# Side-chain preferences of an antibody Fv against a DUF1610 protein

A lone tryptophan, set in a loop, is the most distinctive residue of this site on the DUF1610 domain-containing protein from Thermoprotei. The site also includes basic strand residues, further loops, a helical patch and the C-terminus.

Target: MVSLVGVNASGHEGWIRFYCIICHKKMLVGNEPIYYCPKCAQTRGAYFCLADYKKVKGKCPFCDTELQLYL

Starting Fv: VH: EVQLVESGGGVVQPGRSLRLSCAASGFTFSESFMHWVRQAPGKGPEWVAVIGSRPWSRHSADSVKGRFTISRDNSFNTLYLQMNSLGPEDTAVYYCARFTVTRRSPGDYDYEFFWGQGTLVTVSS VL: QSVLTQPPSVSGAPGQRVTISCTGSSSNLGDGSNVHWYQQLPGRAPKLLIFDNDDRISGVPDRFSGSKSGTSASLAITGLQTEDEAYYYCQSVEDSTSELVFGGGTKVTVL

Predicted starting complex, target first:
Amino acid sequence: MVSLVGVNASGHEGWIRFYCIICHKKMLVGNEPIYYCPKCAQTRGAYFCLADYKKVKGKCPFCDTELQLYL
Amino acid sequence: EVQLVESGGGVVQPGRSLRLSCAASGFTFSESFMHWVRQAPGKGPEWVAVIGSRPWSRHSADSVKGRFTISRDNSFNTLYLQMNSLGPEDTAVYYCARFTVTRRSPGDYDYEFFWGQGTLVTVSS
Amino acid sequence: QSVLTQPPSVSGAPGQRVTISCTGSSSNLGDGSNVHWYQQLPGRAPKLLIFDNDDRISGVPDRFSGSKSGTSASLAITGLQTEDEAYYYCQSVEDSTSELVFGGGTKVTVL
Repeated sequence: MVSLVGVNASGHEGWIRFYCIICHKKMLVGNEPIYYCPKCAQTRGAYFCLADYKKVKGKCPFCDTELQLYL
Repeated sequence: EVQLVESGGGVVQPGRSLRLSCAASGFTFSESFMHWVRQAPGKGPEWVAVIGSRPWSRHSADSVKGRFTISRDNSFNTLYLQMNSLGPEDTAVYYCARFTVTRRSPGDYDYEFFWGQGTLVTVSS
Repeated sequence: QSVLTQPPSVSGAPGQRVTISCTGSSSNLGDGSNVHWYQQLPGRAPKLLIFDNDDRISGVPDRFSGSKSGTSASLAITGLQTEDEAYYYCQSVEDSTSELVFGGGTKVTVL
């Protein structure tokens, strides 16, 4: 499980807000499904919206690892 | 079948406290992000708070920050909202809600933002 | 009062097309933002209708459609039917606070 840092005083979104690496959609935990590559998320920001998760057929386009639903 | 049943609403005087509960069933509660959303009579919904699977992963609206606390008890599949320093502006139906994603097959997903039936909180002198 | 602005009401005869606007700002309806639409029948909780700007939830008729352009979003109902009489809400996320934000709602009346 990936542990993320909470929102700081400037409204940083490090634990509840992510951006899709393909389409750059803004994603909020609990408002929509967010997928990630367990190998590439930290190094590349490999988070995916549902639409792009479907387009890449559930596999990370960088390392071919199965994408996981962020819980 | 997913069910969310809110309870604990009622009529209270300004300045008082109230604790709402939401009993959840039909899904893996401990792995779900959960929300409280409220709706004042005749108005649109207003988001109140969200809690993640970890007890420290909480975020609330500025309008209730410092007064309301969202929490959960995964042993009893129950979501809570502790509401302190209530004022007339807090009068609303309070819903617990859950965004759900269900996989039917690889690449085939359903989703729903499911809301309970709500519990009415009236803050009146 | 509501962060997102919707007309209070729209109306149409059966079979007609109605549209509901939802206007925000760059911080909640700008580039990369997503809008959900909800239908609320009297005495009921809201029910998700459109996900992610234009993606209909399973079971929602194709006469419902969503779109988003600039800092505005729109819900269109074609072939209006009597059961469509309800309140409709748009919802997005406010970037600066990471809060879900809703419109004030639009009552659709079927004449």

All structures and effects on binding described here come from computation, not experiment. Binder residues are marked HC (heavy chain) or LC (light chain) and numbered sequentially along each chain; unmarked residues belong to the target. Each variant is built from and compared with the reference, the best design so far, and its replacements are discarded unless stated otherwise.

## 1. HC E31K+R54L+F99L+V101I

HC F99 rests against N31, E32 and P33, and HC V101 against P33. HC E31 grazes L71, while HC R54 has no lasting contact. After these replacements, the modelled interface is plausibly less stable. HC L99 loses N31, HC I101 adds L69, and the other two make no steady contact. Poorer packing on N31 may contribute, but no replacement is isolated.

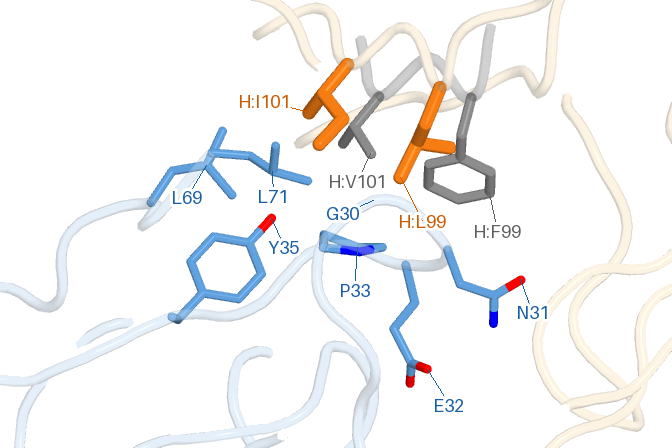
HC F99L+V101I near N31, P33 and L69, with old side chains gray, new ones orange and target residues blue. In every panel, a dashed line is a polar contact in that particular model; the discussion ignores those that don't recur across predictions.

## 2. HC S53K and LC G32I+D95H+S98E

LC D95 forms salt bridges with R17 and K26, and LC G32 pairs backbones with K26. LC S98 touches I16, and HC S53 brushes L71. Binding-wise, the variant is predicted to be severely impaired. No reliable pose emerges, though removing the acid between two basic residues is a likely cost.

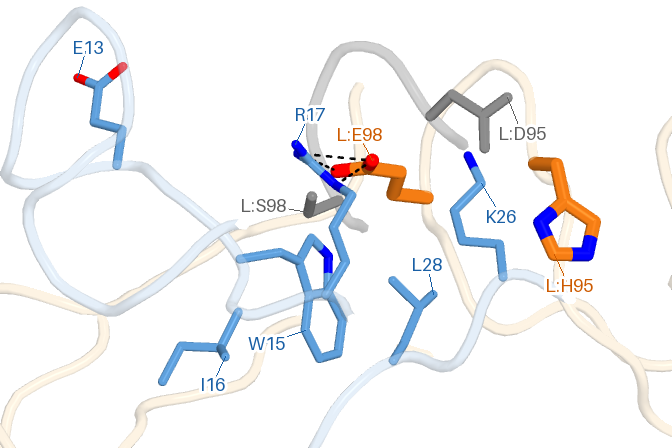
LC D95H+S98E near I16, R17 and K26.

## 3. HC R54K+F99S

The binder is modified at the unengaged HC R54 and at HC F99, which covers N31, E32 and P33. Its predicted affinity falls sharply. The complex cannot be placed confidently; serine may leave a gap that its present neighbours do not fill.

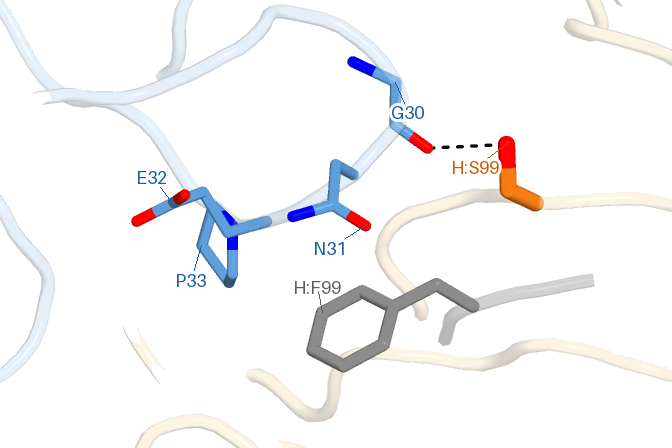
HC F99S beside the loop from G30 to P33.

## 4. HC R54L and LC S98G

Of the original residues, only LC S98 has a steady partner, I16. The variant seems, in the model, to bind far less strongly than the reference. Its pose is uncertain, and such modest contacts do not explain so large a loss.

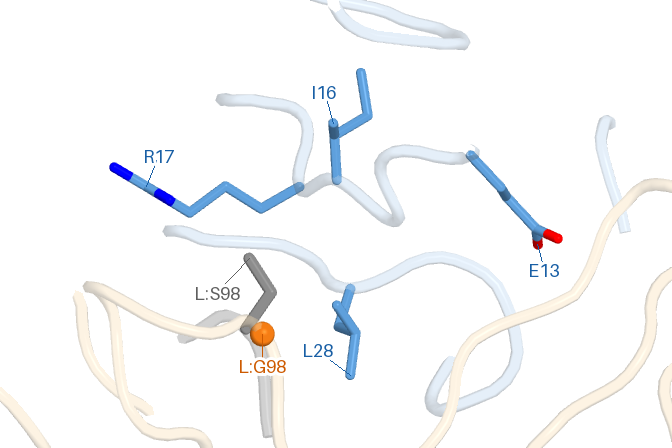
LC S98G near I16, R17 and L28.

## 5. LC D95G+S98G

Glycines replace LC D95, the partner of R17 and K26, and LC S98, which touches I16. The computed interface is plausibly much less stable. No dependable pose results. Glycine cannot form the salt bridges, and two together may loosen the binder's loop.

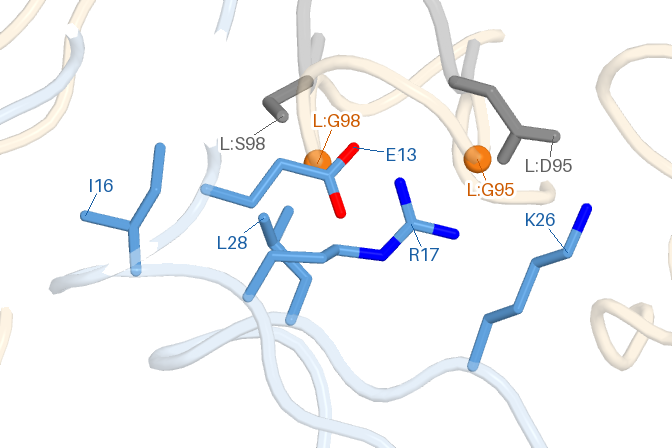
LC D95G+S98G laid onto the reference pose near R17 and K26.

## 6. HC F99Y+V101I and LC D95G

HC F99 and HC V101 both meet P33, while LC D95 pairs with R17 and K26. Predicted binding is greatly impaired. The new contacts are unresolved; the heavy-chain replacements are conservative, so suspicion falls on the missing carboxylate.

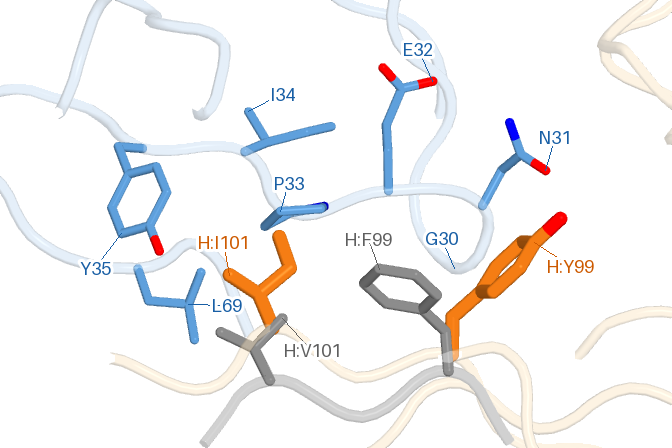
HC F99Y+V101I overlaid on the reference pose near N31, P33 and L69.

## 7. LC D31T+D95E+S98H+L100G

LC D31 skims K26, LC D95 bridges R17 and K26, LC S98 meets I16, and LC L100 lies against N31. With all four replaced, computed affinity drops steeply. No clear pose is found. Glutamate preserves the charge, so either its extra length or the accompanying replacements may be responsible.

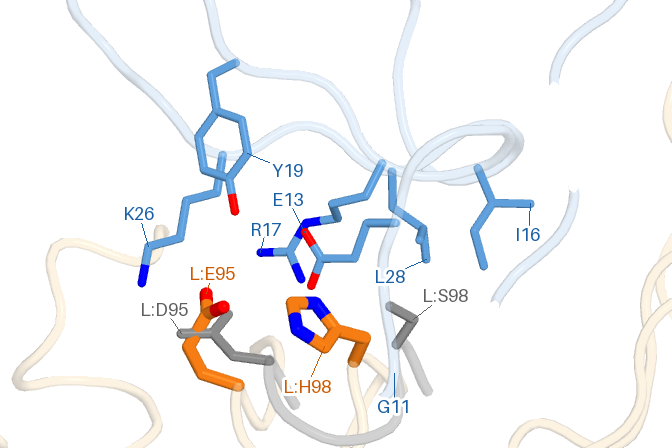
LC D95E+S98H laid onto the reference pose near I16, R17 and K26.

## 8. HC S57F+F99V+V101I+F113I

HC S57 contacts W15, HC F99 and HC V101 share P33, and HC F113 just reaches G30. This variant is expected to bind less strongly than the reference. Its placement is uncertain, but branched aliphatic side chains may fit the loop around P33 poorly.

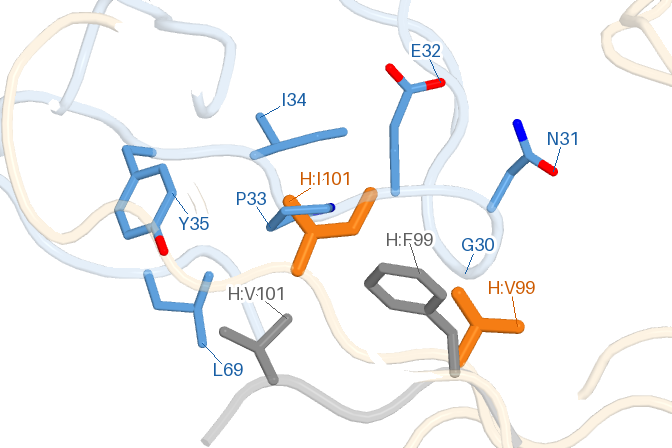
HC F99V+V101I overlaid on the reference pose near G30, N31 and P33.

## 9. HC S57R+Y111F

HC S57 lies against W15, and HC Y111 against L50. After both replacements, the predicted interface is plausibly more stable. HC R57 keeps W15, HC F111 shifts to P33, HC F33 gains W15, and LC D31 gains a backbone hydrogen bond to K26. Arginine may cover the indole better, and phenylalanine suits a proline ring, though their contributions cannot be separated. Both enter the reference.

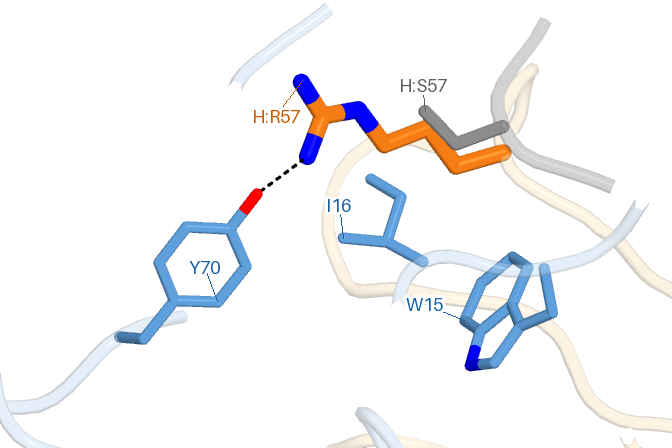
HC S57R near W15, I16 and Y70.

## 10. HC R58K+V101E

HC R58 grazes W15, and HC V101 sits on P33. Binding-wise, the variant is predicted to be essentially unchanged. HC K58 still grazes W15, while HC E101 only brushes L69. New packing by LC F51 on E32 and P33 may compensate. The reference stands.

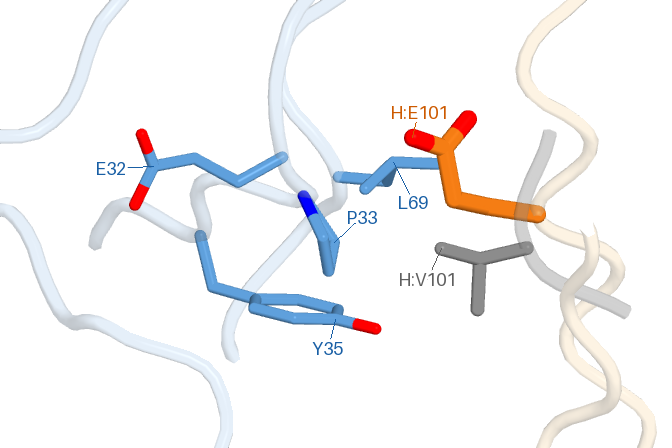
HC V101E near E32, P33 and L69.

## 11. HC F99E and LC G32A

The binder is altered at HC F99, now against G30 and N31, and at LC G32, the backbone partner of K26. Its modelled affinity falls heavily. Without a trustworthy pose, the reasons are conjectural: glutamate may repel E32, and alanine may strain a backbone shape suited to glycine.

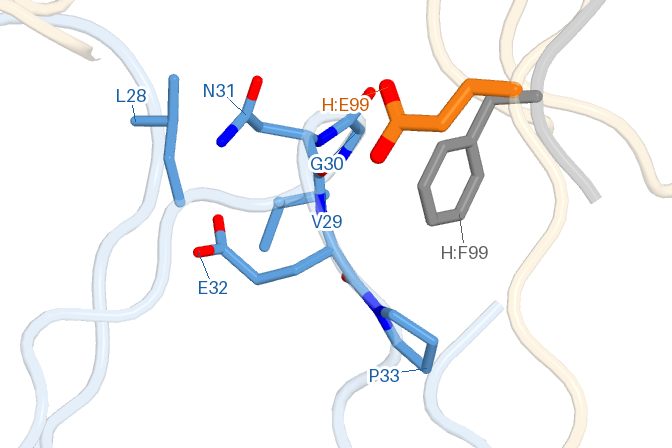
HC F99E laid onto the reference pose near G30, N31 and E32.

## 12. HC F99N and LC D95Q

Amides replace HC F99, which covers G30 and N31, and LC D95, which holds R17 and K26. It seems from the prediction that binding is far weaker. The geometry is unsettled, but neutral glutamine cannot supply salt bridges, which probably contributes.

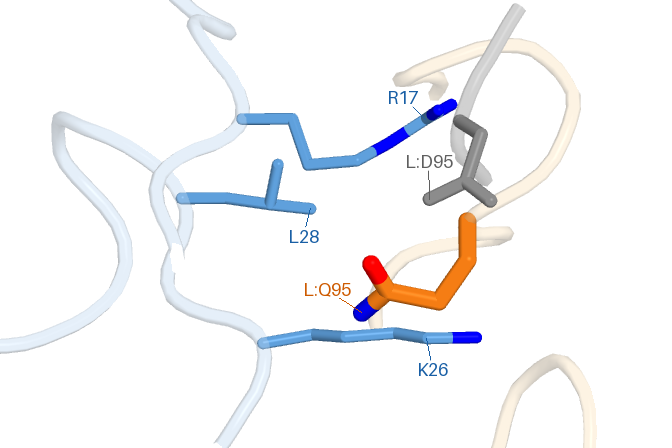
LC D95Q near R17, K26 and L28.

## 13. HC F111R and LC G32D+N34D+S98G

HC F111 rests on P33. Hydrogen bonds join LC G32 to K26, LC N34 to K26 and E32, and LC S98 to R17. The resulting modelled interface is plausibly far less stable. No pose is convincing; an acid beside E32 and the loss of a ring on P33 are both possible causes.

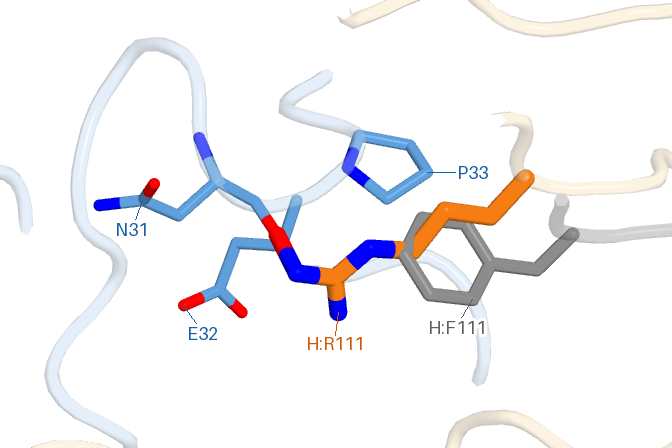
HC F111R near N31, E32 and P33.

## 14. HC F99Y+P106I and LC S98G

HC F99 contacts G30 and N31, HC P106 has no steady partner, and LC S98 hydrogen-bonds to R17. Computed binding is improved, and all three replacements are carried forward. HC Y99 adds packing on E32 and a hydrogen bond to the N31 backbone. HC I106 skims K57, G58 and E66, and LC G98 skims V5 and L28. Tyrosine's added contacts may outweigh the lost bond to R17. Both HC F99Y and LC S98G appear in much weaker variants above, so context evidently matters.

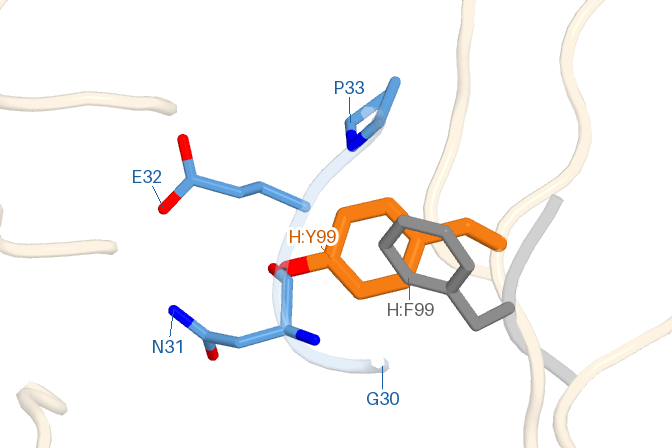
HC F99Y beside G30, N31, E32 and P33.

## 15. HC Y99S+Y109L and LC D31N+S33W

HC Y99 spans G30 to E32, HC Y109 engages Y53 and K54, LC D31 has a backbone bond to K26, and LC S33 grazes that lysine. Through these replacements, predicted affinity rises, and all four join the reference.

LC W33 spreads across R17, K26, M27 and L28, and LC N31 adds a hydrogen bond to K26. HC L109 lies on L50 and Y53, while HC S99 bonds to the G30 backbone. The broad indole may offset lost bonds from LC G32 to K26 and LC N34 to E32. HC F111 now reaches N31, perhaps making serine more tolerable than in variant 3.

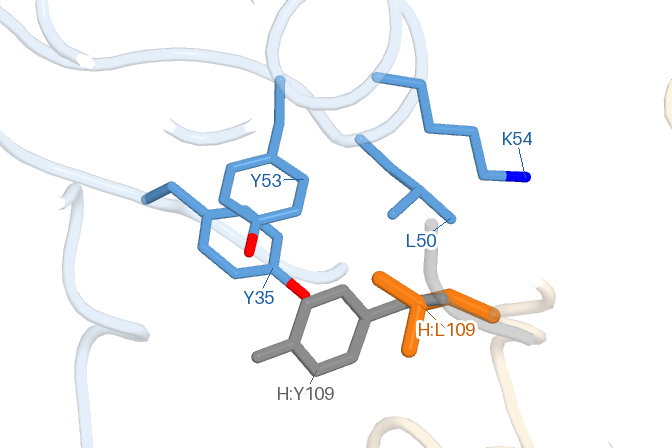
HC Y109L near L50, Y53 and K54.

## 16. HC L109V and LC V93R+T97D

HC L109 covers L50 and Y53, LC V93 nestles against L28 and N31, and LC T97 brushes V5 and G6. The variant is predicted to bind much less strongly than the reference. Its pose is unreliable, but arginine may crowd a site suited to valine, and the shorter HC V109 may miss the helix.

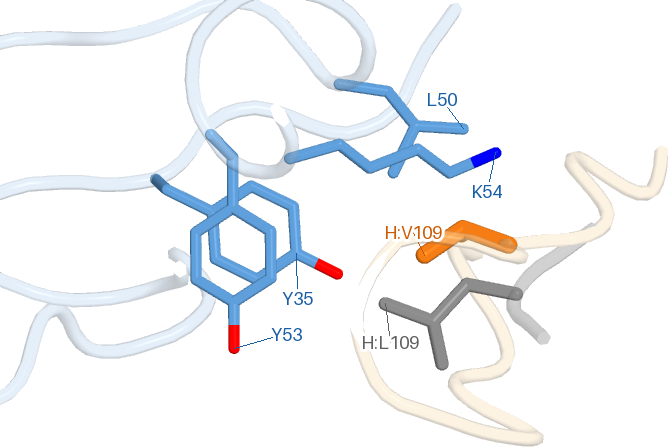
HC L109V overlaid on the reference pose near L50, Y53 and K54.

## 17. HC F33L and LC G98S

HC F33 touches W15, V29, G30, Y70 and L71, whereas LC G98 hardly reaches V5 and L28. With this pair, the computed interface is plausibly more stable, and both are retained. HC L33 keeps V29 and L71, and the restored LC S98 packs against and hydrogen-bonds to R17. HC S53 gains a backbone bond with L71, although hydrogen bonds to G30 are lost. Regaining R17, or making room for the target's C-terminus, could explain the gain.

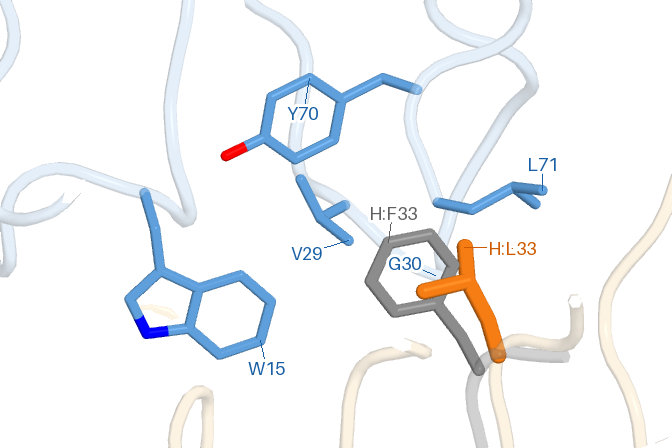
HC F33L near W15, V29 and L71.

## 18. HC G52S+L109F+F111W

HC G52 skims W15 and L71, HC L109 engages L50, Y53 and K54, and HC F111 covers N31 to P33. Binding-wise, the variant is predicted to be impaired. HC W111 adds G30 and a bond to the N31 backbone, HC F109 trades its backbone bond to K54 for packing, and HC S52 remains marginal. HC S53 loses L71, suggesting that the added bulk displaces the target's C-terminus.

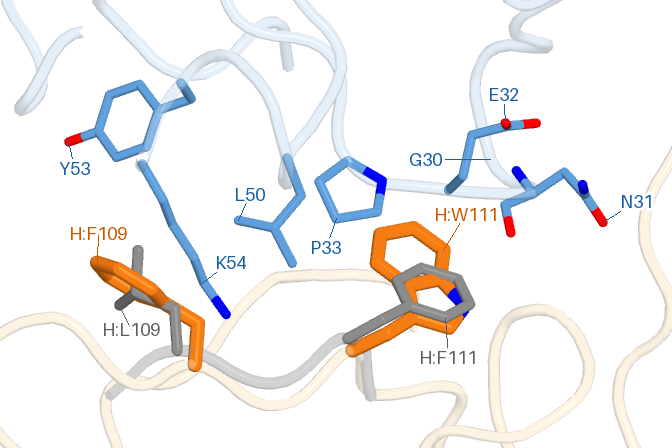
HC L109F+F111W near N31, P33, L50 and Y53.

## What the target asks of a binder

The best design is variant 17, predicted to bind far better than the starting Fv and modelled with a confident interface. It carries HC F33L+S57R+F99S+P106I+Y109L+Y111F and LC D31N+S33W.

Final Fv: VH: EVQLVESGGGVVQPGRSLRLSCAASGFTFSESLMHWVRQAPGKGPEWVAVIGSRPWRRHSADSVKGRFTISRDNSFNTLYLQMNSLGPEDTAVYYCARSTVTRRSIGDLDFEFFWGQGTLVTVSS VL: QSVLTQPPSVSGAPGQRVTISCTGSSSNLGNGWNVHWYQQLPGRAPKLLIFDNDDRISGVPDRFSGSKSGTSASLAITGLQTEDEAYYYCQSVEDSTSELVFGGGTKVTVL

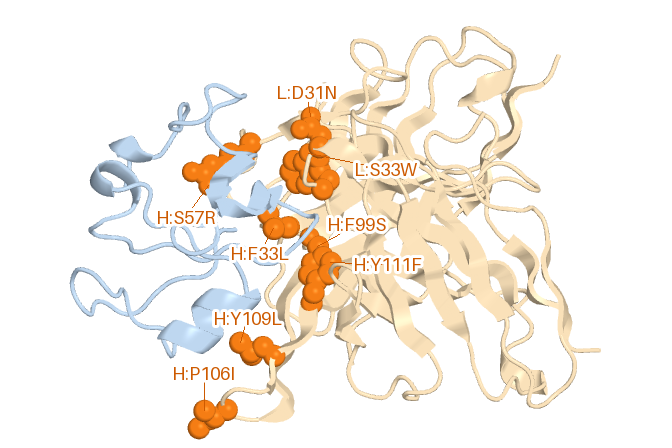
The final complex, with the target pale blue, the binder pale orange and side chains that differ from the start as orange spheres.

Because replacements always come in groups, individual preferences remain inferences. Along the target's basic strands, the predictions favor aspartate at LC 95 for R17 and K26, supported by small hydrogen-bonding residues at LC 31 and LC 98. They also favor a broad aromatic at LC 33 over K26 to L28, and a compact hydrophobe at LC 93.

On the heavy chain, they favor arginine at HC 57 against W15, phenylalanine at HC 111 on N31 to P33, and leucines at HC 109 for the helix and HC 33 for V29 and L71. HC 99 accepts an aromatic or serine, depending on its neighbours.

The predictions argue against replacing LC D95 or LC G32, adding charge at HC 99, HC 111, LC 34 or LC 93, and enlarging heavy-chain side chains at the expense of the contact between HC S53 and L71.